# Tuning a nanobody against a cupin domain

The target is a cupin type-2 domain-containing protein from the TACK group of archaea.

Target sequence: MIVRRIGNYKPFTTVDGCRIVEVIGMKTTKTKDVSVAYATVKPKQKTLTHNHEFVEVYVILKGRGVMYIDSESKPVKKGDNILIPAKKWHCIENTGKTNLKIMCICTPAFSKEKTKLRNL

Starting nanobody sequence: QVQLVESGGGLVQAGGSLRLSCAASGATFNLAAMTWFRQAPGKEREFVAAVVTVTGKTTYLPSVKGRFTISRDNAKNTVYLQMSSLKPEDTAVYYCGGLSMYSEISVSGVDYWGQGTQVTVSS

Structure prediction before any mutation:
Amino acid sequence: MIVRRIGNYKPFTTVDGCRIVEVIGMKTTKTKDVSVAYATVKPKQKTLTHNHEFVEVYVILKGRGVMYIDSESKPVKKGDNILIPAKKWHCIENTGKTNLKIMCICTPAFSKEKTKLRNL
Amino acid sequence: QVQLVESGGGLVQAGGSLRLSCAASGATFNLAAMTWFRQAPGKEREFVAAVVTVTGKTTYLPSVKGRFTISRDNAKNTVYLQMSSLKPEDTAVYYCGGLSMYSEISVSGVDYWGQGTQVTVSS
């Protein structure tokens, strides 16, 4: 049985200013079928627009923001679950005054090598 | 793979200027930031400057802010470091670094390193 606790792992800050910690995936548990990570977006910050060759789900744990997928946008808040199909351009913006906290689930497991940035 | 090639280093007198270049080739669509680090003899490699490729946002080591400028030519996949008011303390090997979106701007977080270019500032 594998049990991973968020507090036992140091988050790192990405190029676009998100704090991220992986708890399940290729870098941690060597799990290739799924990954689970927790991301924090500071107030008034917006992630870089990117796409993945894998499916992703964002579960909003705290805060509020706006989710952008291709040409669509929608307000999101605590309790929302966002399906991001493979190869869809997406980013999320924290429109609140507190941290936006997100659980990120990828199938297959997250790989940074299969990520593209828009306008590069 | 991404390849990074630095150029523009050399010998310069204190108070002078140099422009370093770093050309990126290969799978550059993965690069979310380009950076400069430097390593003086007997010292650890230290951060100098970074630019986020899509937004153009820049970050500098406090001791070089106002003297150094990082910029990027999107068409050439090239990043520059314009160094002005150079001091002997700026003497080091300067390394270009490339980072994916999910990397931290730190020595351990850089995904791709160039070979380095020597900058020597004489007094």
């Amino acid at each position: 049985m594998i049990v991973r606790r968020i507090g036992n792992y140091k988050p790192f800050t990405t190029v676009d200013g998100c704090r991220i910690v992986e708890v399940i995936g290729m870098k941690t548990t060597k799990t290739k079928d799924v990954s689970v990570a927790y991301a924090t977006v500071k107030p008034k910050q917006k992630t870089l627009t990117h796409n993945h060759e894998f499916v992703e789900v964002y579960v909003i744990l705290k805060g509020r923001g706006v989710m952008y997928i291709d040409s669509e946008s929608k307000p999101v808040k605590k309790g929302d679950n966002i399906l991001i199909p493979a190869k869809k351009w997406h980013c999320i913006e924290n429109t609140g005054k507190t941290n936006l906290k997100i659980m990120c689930i990828c199938t297959p497991a997250f790989s940074k090598e299969k990520t593209k940035l828009r306008n590069l | 793979q991404v390849q990074l090639v630095e150029s523009g280093g050399g010998l310069v007198q204190a108070g002078g200027s140099l422009r370093l270049s770093c050309a990126a080739s290969g799978a550059t669509f993965n690069l979310a930031a380009m950076t400069w680090f430097r390593q003086a003899p007997g010292k650890e490699r230290e951060f100098v400057a970074a630019v986020v490729t899509v937004t153009g946002k820049t970050t500098y080591l406090p001791s070089v802010k106002g003297r150094f400028t990082i910029s990027r030519d999107n068409a050439k996949n090239t990043v520059y470091l314009q160094m002005s008011s150079l001091k002997p303390e700026d003497t080091a090997v300067y390394y270009c670094g490339g980072l994916s979106m999910y990397s931290e701007i730190s020595v351990s977080g850089v995904d791709y390193w160039g070979q380095g270019t020597q900058v020597t500032v004489s007094s």

Numbering runs sequentially along each chain rather than following an antibody scheme. All structures are computed, and each binding change reflects a model's prediction, not a measurement.

The site includes the target's strand residues Phe12, Thr13, Thr14 and Ile20, along with loops bearing Val15, Asp16, Leu48, His50 and the stretch from Phe110 to Leu120. All three of the nanobody's binding loops, CDR1 to CDR3, reach it.

## 1. Positions 54, 100 and 103

The first mutant changes Val54 to Ala, Ser100 to Ala and Ser103 to Asn. Predicted affinity falls sharply.

In the starting design, Val54 in CDR2 rests against the target's Leu48 and Leu120. In CDR3, Ser100 makes little contact, while Ser103 hydrogen-bonds to the target's Lys112 and Val15 backbone. The mutant has no reliable pose, so the cause is unclear, and the starting design stays.

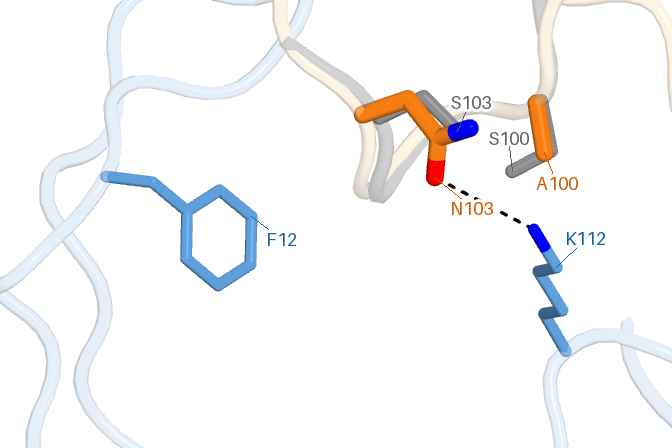
Ser103 to Asn and Ser100 to Ala near the target's Phe12 and Lys112, with old side chains gray, new ones orange and target residues blue. Throughout, dashed lines are the polar contacts of just the one model drawn; the description keeps to bonds found in a majority of the models.

## 2. Positions 54, 102 and 103

In terms of predicted binding, changing Val54 to Ser, Tyr102 to Ala and Ser103 to Arg is a large step backward.

Tyr102 in CDR3 lies against the target's Ile20, His52, Phe110, Lys112 and Thr115, and hydrogen-bonds to His50 and His52. Alanine probably cannot fill that space, and arginine may repel Lys112. No dependable pose emerges to test either idea, and the changes are dropped.

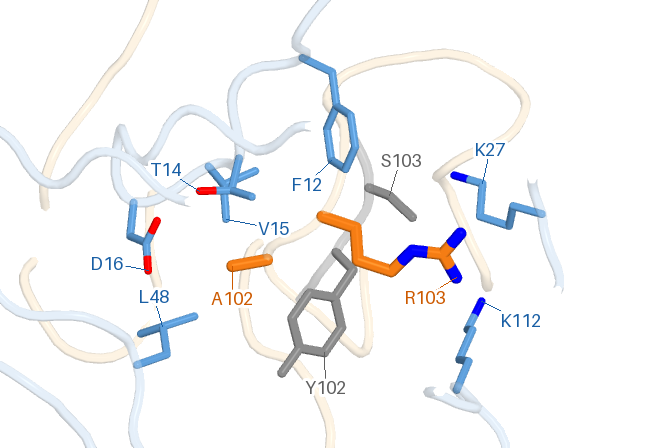
Tyr102 to Ala and Ser103 to Arg, with the target's Phe12, Thr14, Val15, Asp16 and Lys112.

## 3. Positions 53, 101 and 102

With Thr53 changed to Met, Met101 to Leu and Tyr102 to Phe, the binder is predicted to outperform the starting design.

Position 53 in CDR2 still only grazes the target's Leu120. Leu101 keeps methionine's backbone hydrogen bond to Val15 and its packing on Leu48, His50 and Leu117, and adds Asp16. Phe102 gives up the hydrogen bonds and the Lys112 contact but now packs against His50. Nonpolar fit may matter more here than the hydroxyl. All three changes are kept.

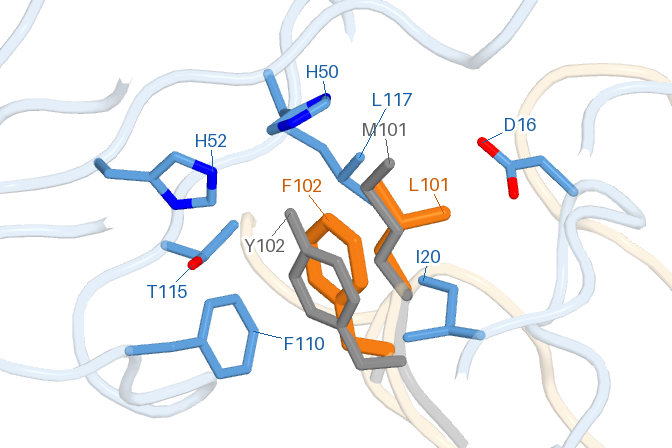
Tyr102 to Phe and Met101 to Leu among the target's Asp16, Ile20, His50, His52, Phe110, Thr115 and Leu117.

## 4. Position 100

Next, Ser100 changes to Tyr. Predicted affinity improves.

Serine only brushes the target's Val15 and Lys112, whereas tyrosine packs against Lys112 and Glu113, plausibly using their side-chain carbons as a platform. The binder's Glu104 also gains a hydrogen bond to the target's Thr13 backbone, while Phe102 loses its packing on His52. Tyr100 is carried forward.

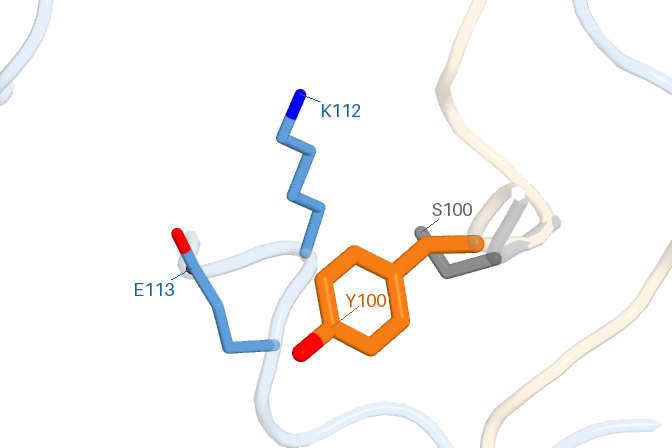
Ser100 to Tyr beside the target's Lys112 and Glu113.

## 5. Position 52

For predicted binding, Val52 to Ile is neither a gain nor a loss.

Both branched side chains sit against the target's Val15 from CDR2, and the extra carbon finds no new partner. Valine stays.

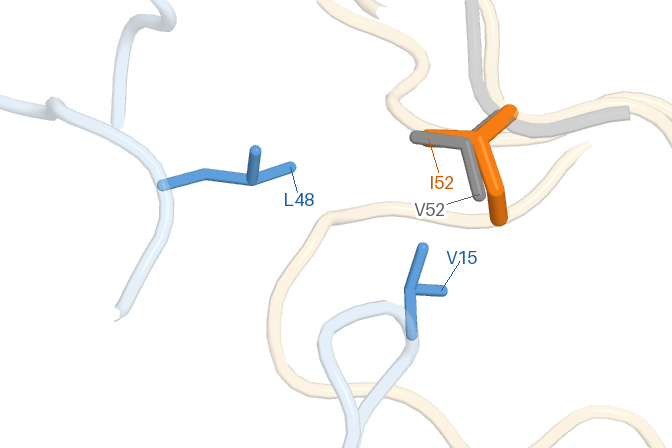
Val52 to Ile near the target's Val15 and Leu48.

## 6. Positions 30, 33 and 105

With Asn30 changed to Gly, Ala33 to Pro and Ile105 to Leu, the binder is predicted to fall far short of the best design so far.

In CDR1, Gly30 loses asparagine's hydrogen bond to the target's Glu113 backbone, while Pro33 still touches Val15. Leu105 loses isoleucine's light contact with the target. The binder's Ala32, Val52 and Leu101 all lose contacts with Val15, which may outweigh new packing on Leu48 and His52. The changes are discarded.

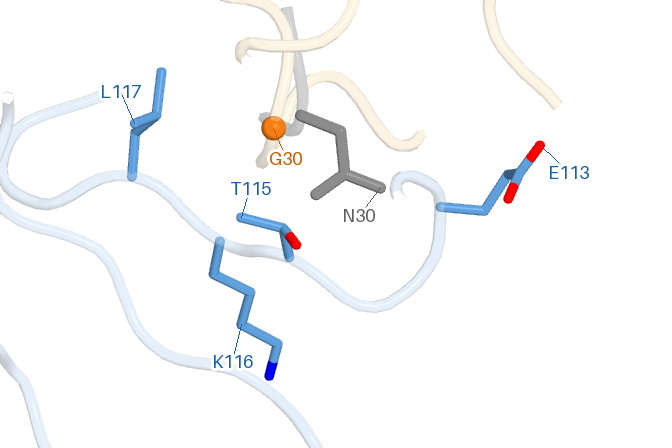
Asn30 to Gly near the target's Glu113, Thr115, Lys116 and Leu117.

## 7. Positions 29, 102 and 104

This mutant changes Phe29 to His, Phe102 to Gln and Glu104 to Thr. Predicted affinity declines.

His29 in CDR1 preserves the packing on the target's Lys116. Gln102 retains Thr14 and Phe110 but loses Ile20, His50 and Thr115, suggesting that a flexible polar chain replaces the ring poorly. Thr104 keeps the hydrogen bond to Thr13 but no longer packs on it or on Phe12. None is retained.

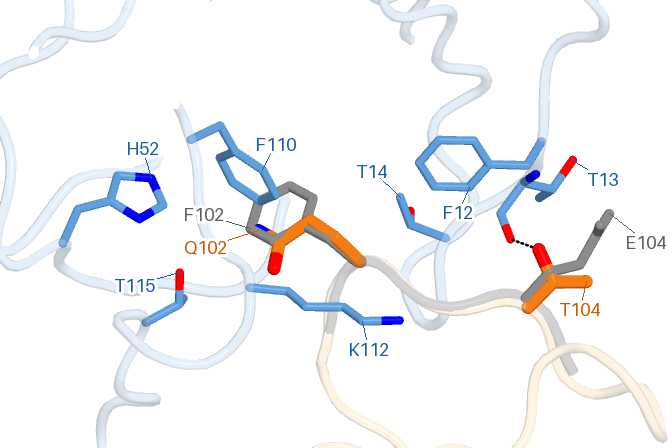
Phe102 to Gln and Glu104 to Thr, with the target's Phe12, Thr13, Thr14, Phe110 and Thr115.

## 8. Positions 29, 30 and 99

In terms of predicted binding, changing Phe29 to Ser, Asn30 to Thr and Leu99 to Phe improves on the best design so far.

Ser29 trades packing on the target's Lys116 for a backbone-to-backbone hydrogen bond with Leu117, perhaps because a smaller residue lets the chains approach. Thr30 loses the bond to Glu113, and position 99 in CDR3 still only skims Val15. The binder's Met53 now packs on Leu120, and its Ile105 on Val15. The three changes go forward, sharing the credit.

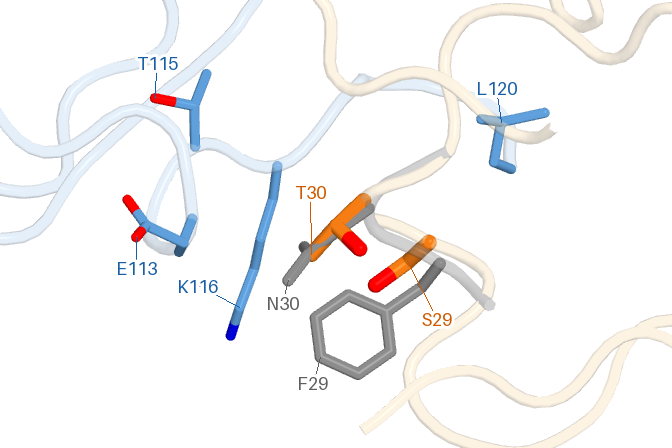
Asn30 to Thr and Phe29 to Ser beside the target's Glu113, Thr115, Lys116 and Leu120.

## 9. Positions 30, 53 and 102

With Thr30 returned to Asn, Met53 to Thr and Phe102 to Tyr, the binder is predicted to underperform the best design so far.

Tyr102 regains a hydrogen bond to the target's His50, but Asn30 does not recover its bond to Glu113. Thr53 loses the packing on Leu120, and Ser29 loses its bond to Leu117, although the binder's Val54 now packs there. A looser hold on the target's tail may explain the decline. The reversions are rejected.

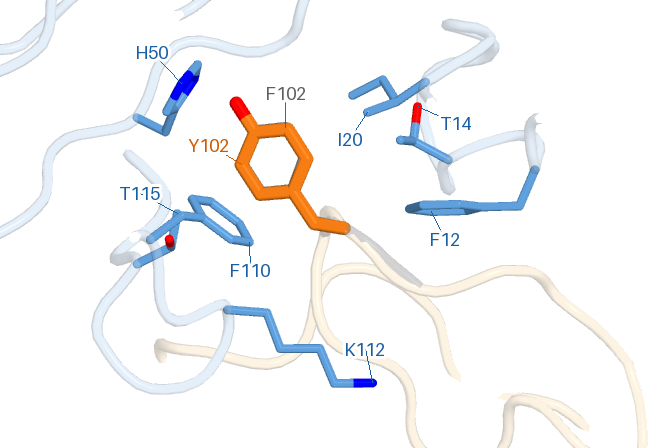
Phe102 to Tyr among the target's Thr14, Ile20, His50, Phe110 and Thr115.

## 10. Positions 31, 101 and 111

Here Leu31 changes to Ser, Leu101 to Met and Asp111 to Tyr. Predicted affinity drops steeply.

Position 31 in CDR1 is peripheral before and after, and Met101 loses only the target's Asp16. Tyr111 in CDR3 abandons aspartate's salt bridge to Lys112 and finds no stable replacement. The binder's Ser29 and Glu104 also lose their bonds to Leu117 and Thr13. The missing charge pair is a plausible cause, but is not tested alone. The mutant is set aside.

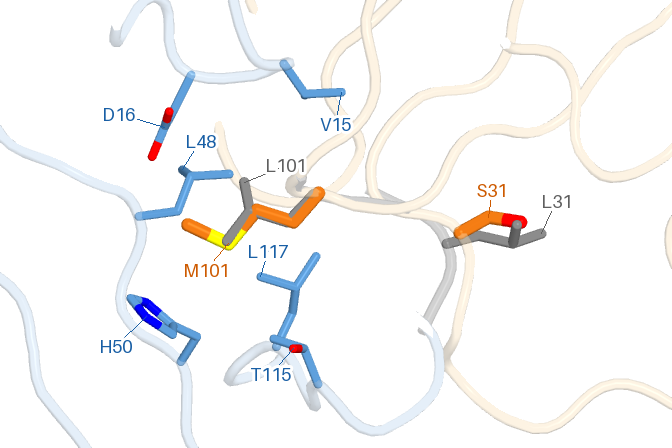
Leu101 to Met and Leu31 to Ser, with the target's Val15, Asp16, Leu48, His50 and Leu117.

## 11. Position 101

For predicted binding, Leu101 to Trp is a major step backward.

Leucine nestles among the target's Asp16, Leu48, His50 and Leu117. Tryptophan yields no trustworthy pose, probably because its rigid double ring is too large for this space. Leucine stays.

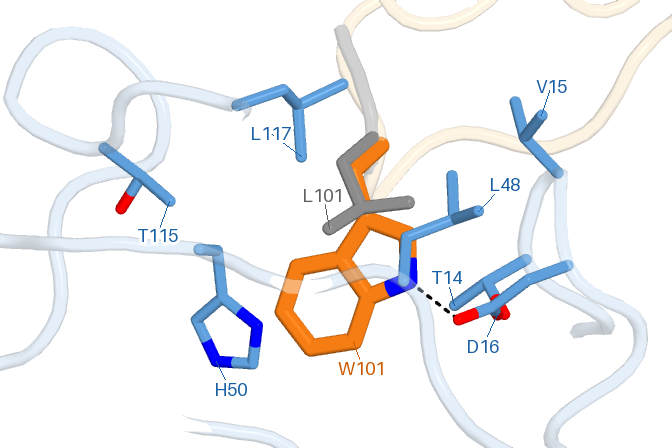
Leu101 to Trp amid the target's Val15, Asp16, Leu48, His50 and Leu117.

## 12. Position 55

With Thr55 changed to Ile, the binder is predicted to perform like the best design so far.

Either side chain only grazes the target's Leu48 from CDR2, so the added hydrophobicity probably buries little surface. Threonine stays.

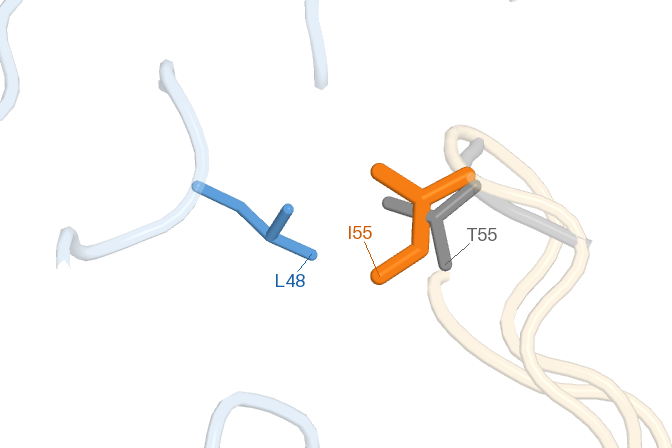
Thr55 to Ile next to the target's Leu48.

## 13. Positions 55, 101 and 104

This mutant combines Thr55 to Ile, Leu101 to His and Glu104 to Leu. Predicted affinity worsens greatly.

The model cannot place the binder reliably. Since Ile55 is neutral alone, suspicion falls on the other two changes. Histidine puts a polar ring between the target's Leu48 and Leu117, and Leu104 removes the carboxylate beside Phe12 and Thr13. None is kept.

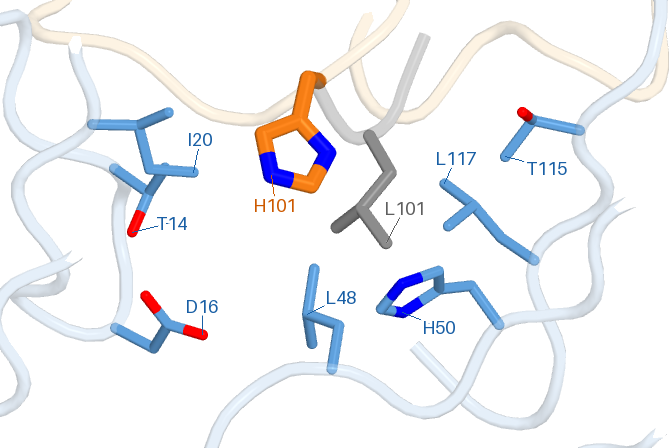
Leu101 to His among the target's Asp16, Leu48, His50 and Leu117.

## 14. Position 104

In terms of predicted binding, Glu104 to Phe is a large setback.

Glutamate packs on the target's Phe12 and Thr13 and hydrogen-bonds to the Thr13 backbone. Phenylalanine gives no credible pose. Like leucine, it lacks a polar side-chain group, which this strand seems to favor. Glutamate stays.

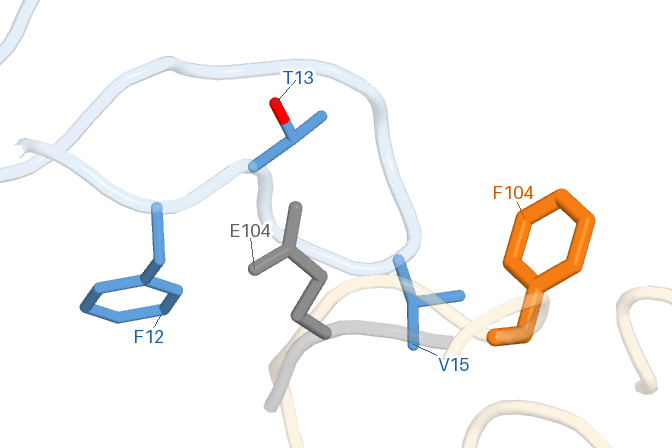
Glu104 to Phe, laid onto the earlier design's pose, near the target's Phe12, Thr13 and Val15.

## 15. Positions 29, 55 and 100

With Ser29 changed to Asn, Thr55 to Glu and Tyr100 to Gly, the binder is predicted to trail the best design so far.

Asn29 keeps the backbone bond to the target's Leu117, and Glu55 gains packing on Leu48. Gly100 loses the ring's contacts with Lys112 and Glu113, and Glu104 loses its bond to Thr13. This undoes the contacts gained in mutant 4, making position 100 the likeliest cause. The changes are dropped.

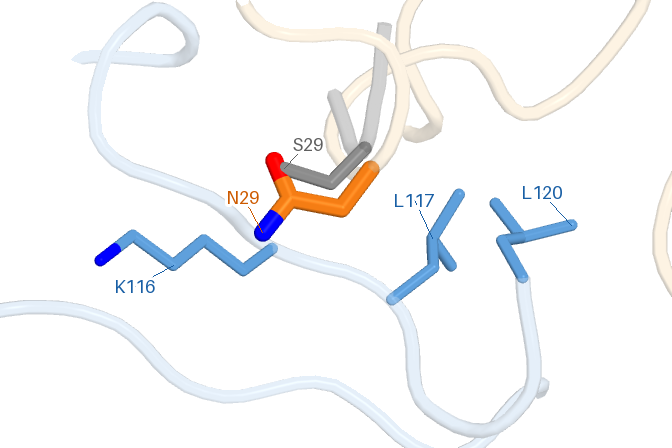
Ser29 to Asn near the target's Lys116, Leu117 and Leu120.

## The resulting design

The best design overall is mutant 8, which carries Ser29, Thr30, Met53, Phe99, Tyr100, Leu101 and Phe102. Its interface is confidently modelled, and it is predicted to bind far better than the starting nanobody.

Final sequence: QVQLVESGGGLVQAGGSLRLSCAASGATSTLAAMTWFRQAPGKEREFVAAVVMVTGKTTYLPSVKGRFTISRDNAKNTVYLQMSSLKPEDTAVYYCGGFYLFSEISVSGVDYWGQGTQVTVSS

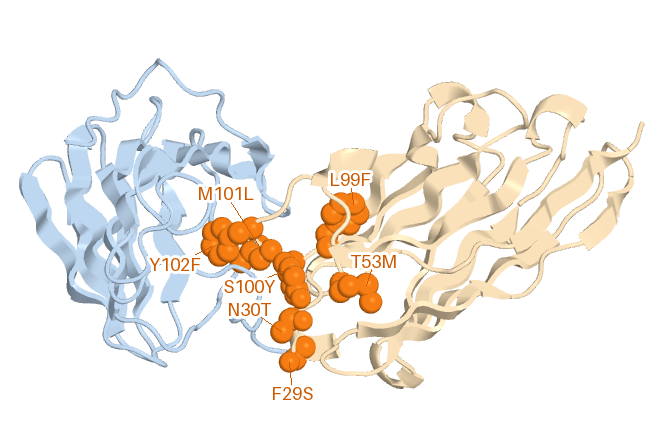
The final complex, with the target pale blue, the binder pale orange and side chains that differ from the start as orange spheres.

## What this target wants

The predictions favor a binder whose CDR3 carries the interface: tyrosine at 100 against the target's Lys112 and Glu113, leucine at 101 between Leu48 and Leu117, and phenylalanine at 102 against Ile20, His50 and Phe110. Polar anchors complete it, with Ser103 and Asp111 engaging Lys112 and Glu104 bonding to Thr13.

The target's Val15 is central, held by backbone bonds from the binder's 101 and 103 and by nonpolar side chains at 32, 33, 52 and 105. The favored design also holds the target's tail, with Ser29 bonded to Leu117 and Met53 and Val54 against Leu120.

The clearest things to avoid are tryptophan at 101 and phenylalanine at 104. Losing the rings at 100 or 102, the charge at 111, Val54 or Ser103 also looks risky, though each is tested only alongside other changes. Isoleucine at 52 or 55 offers no predicted gain.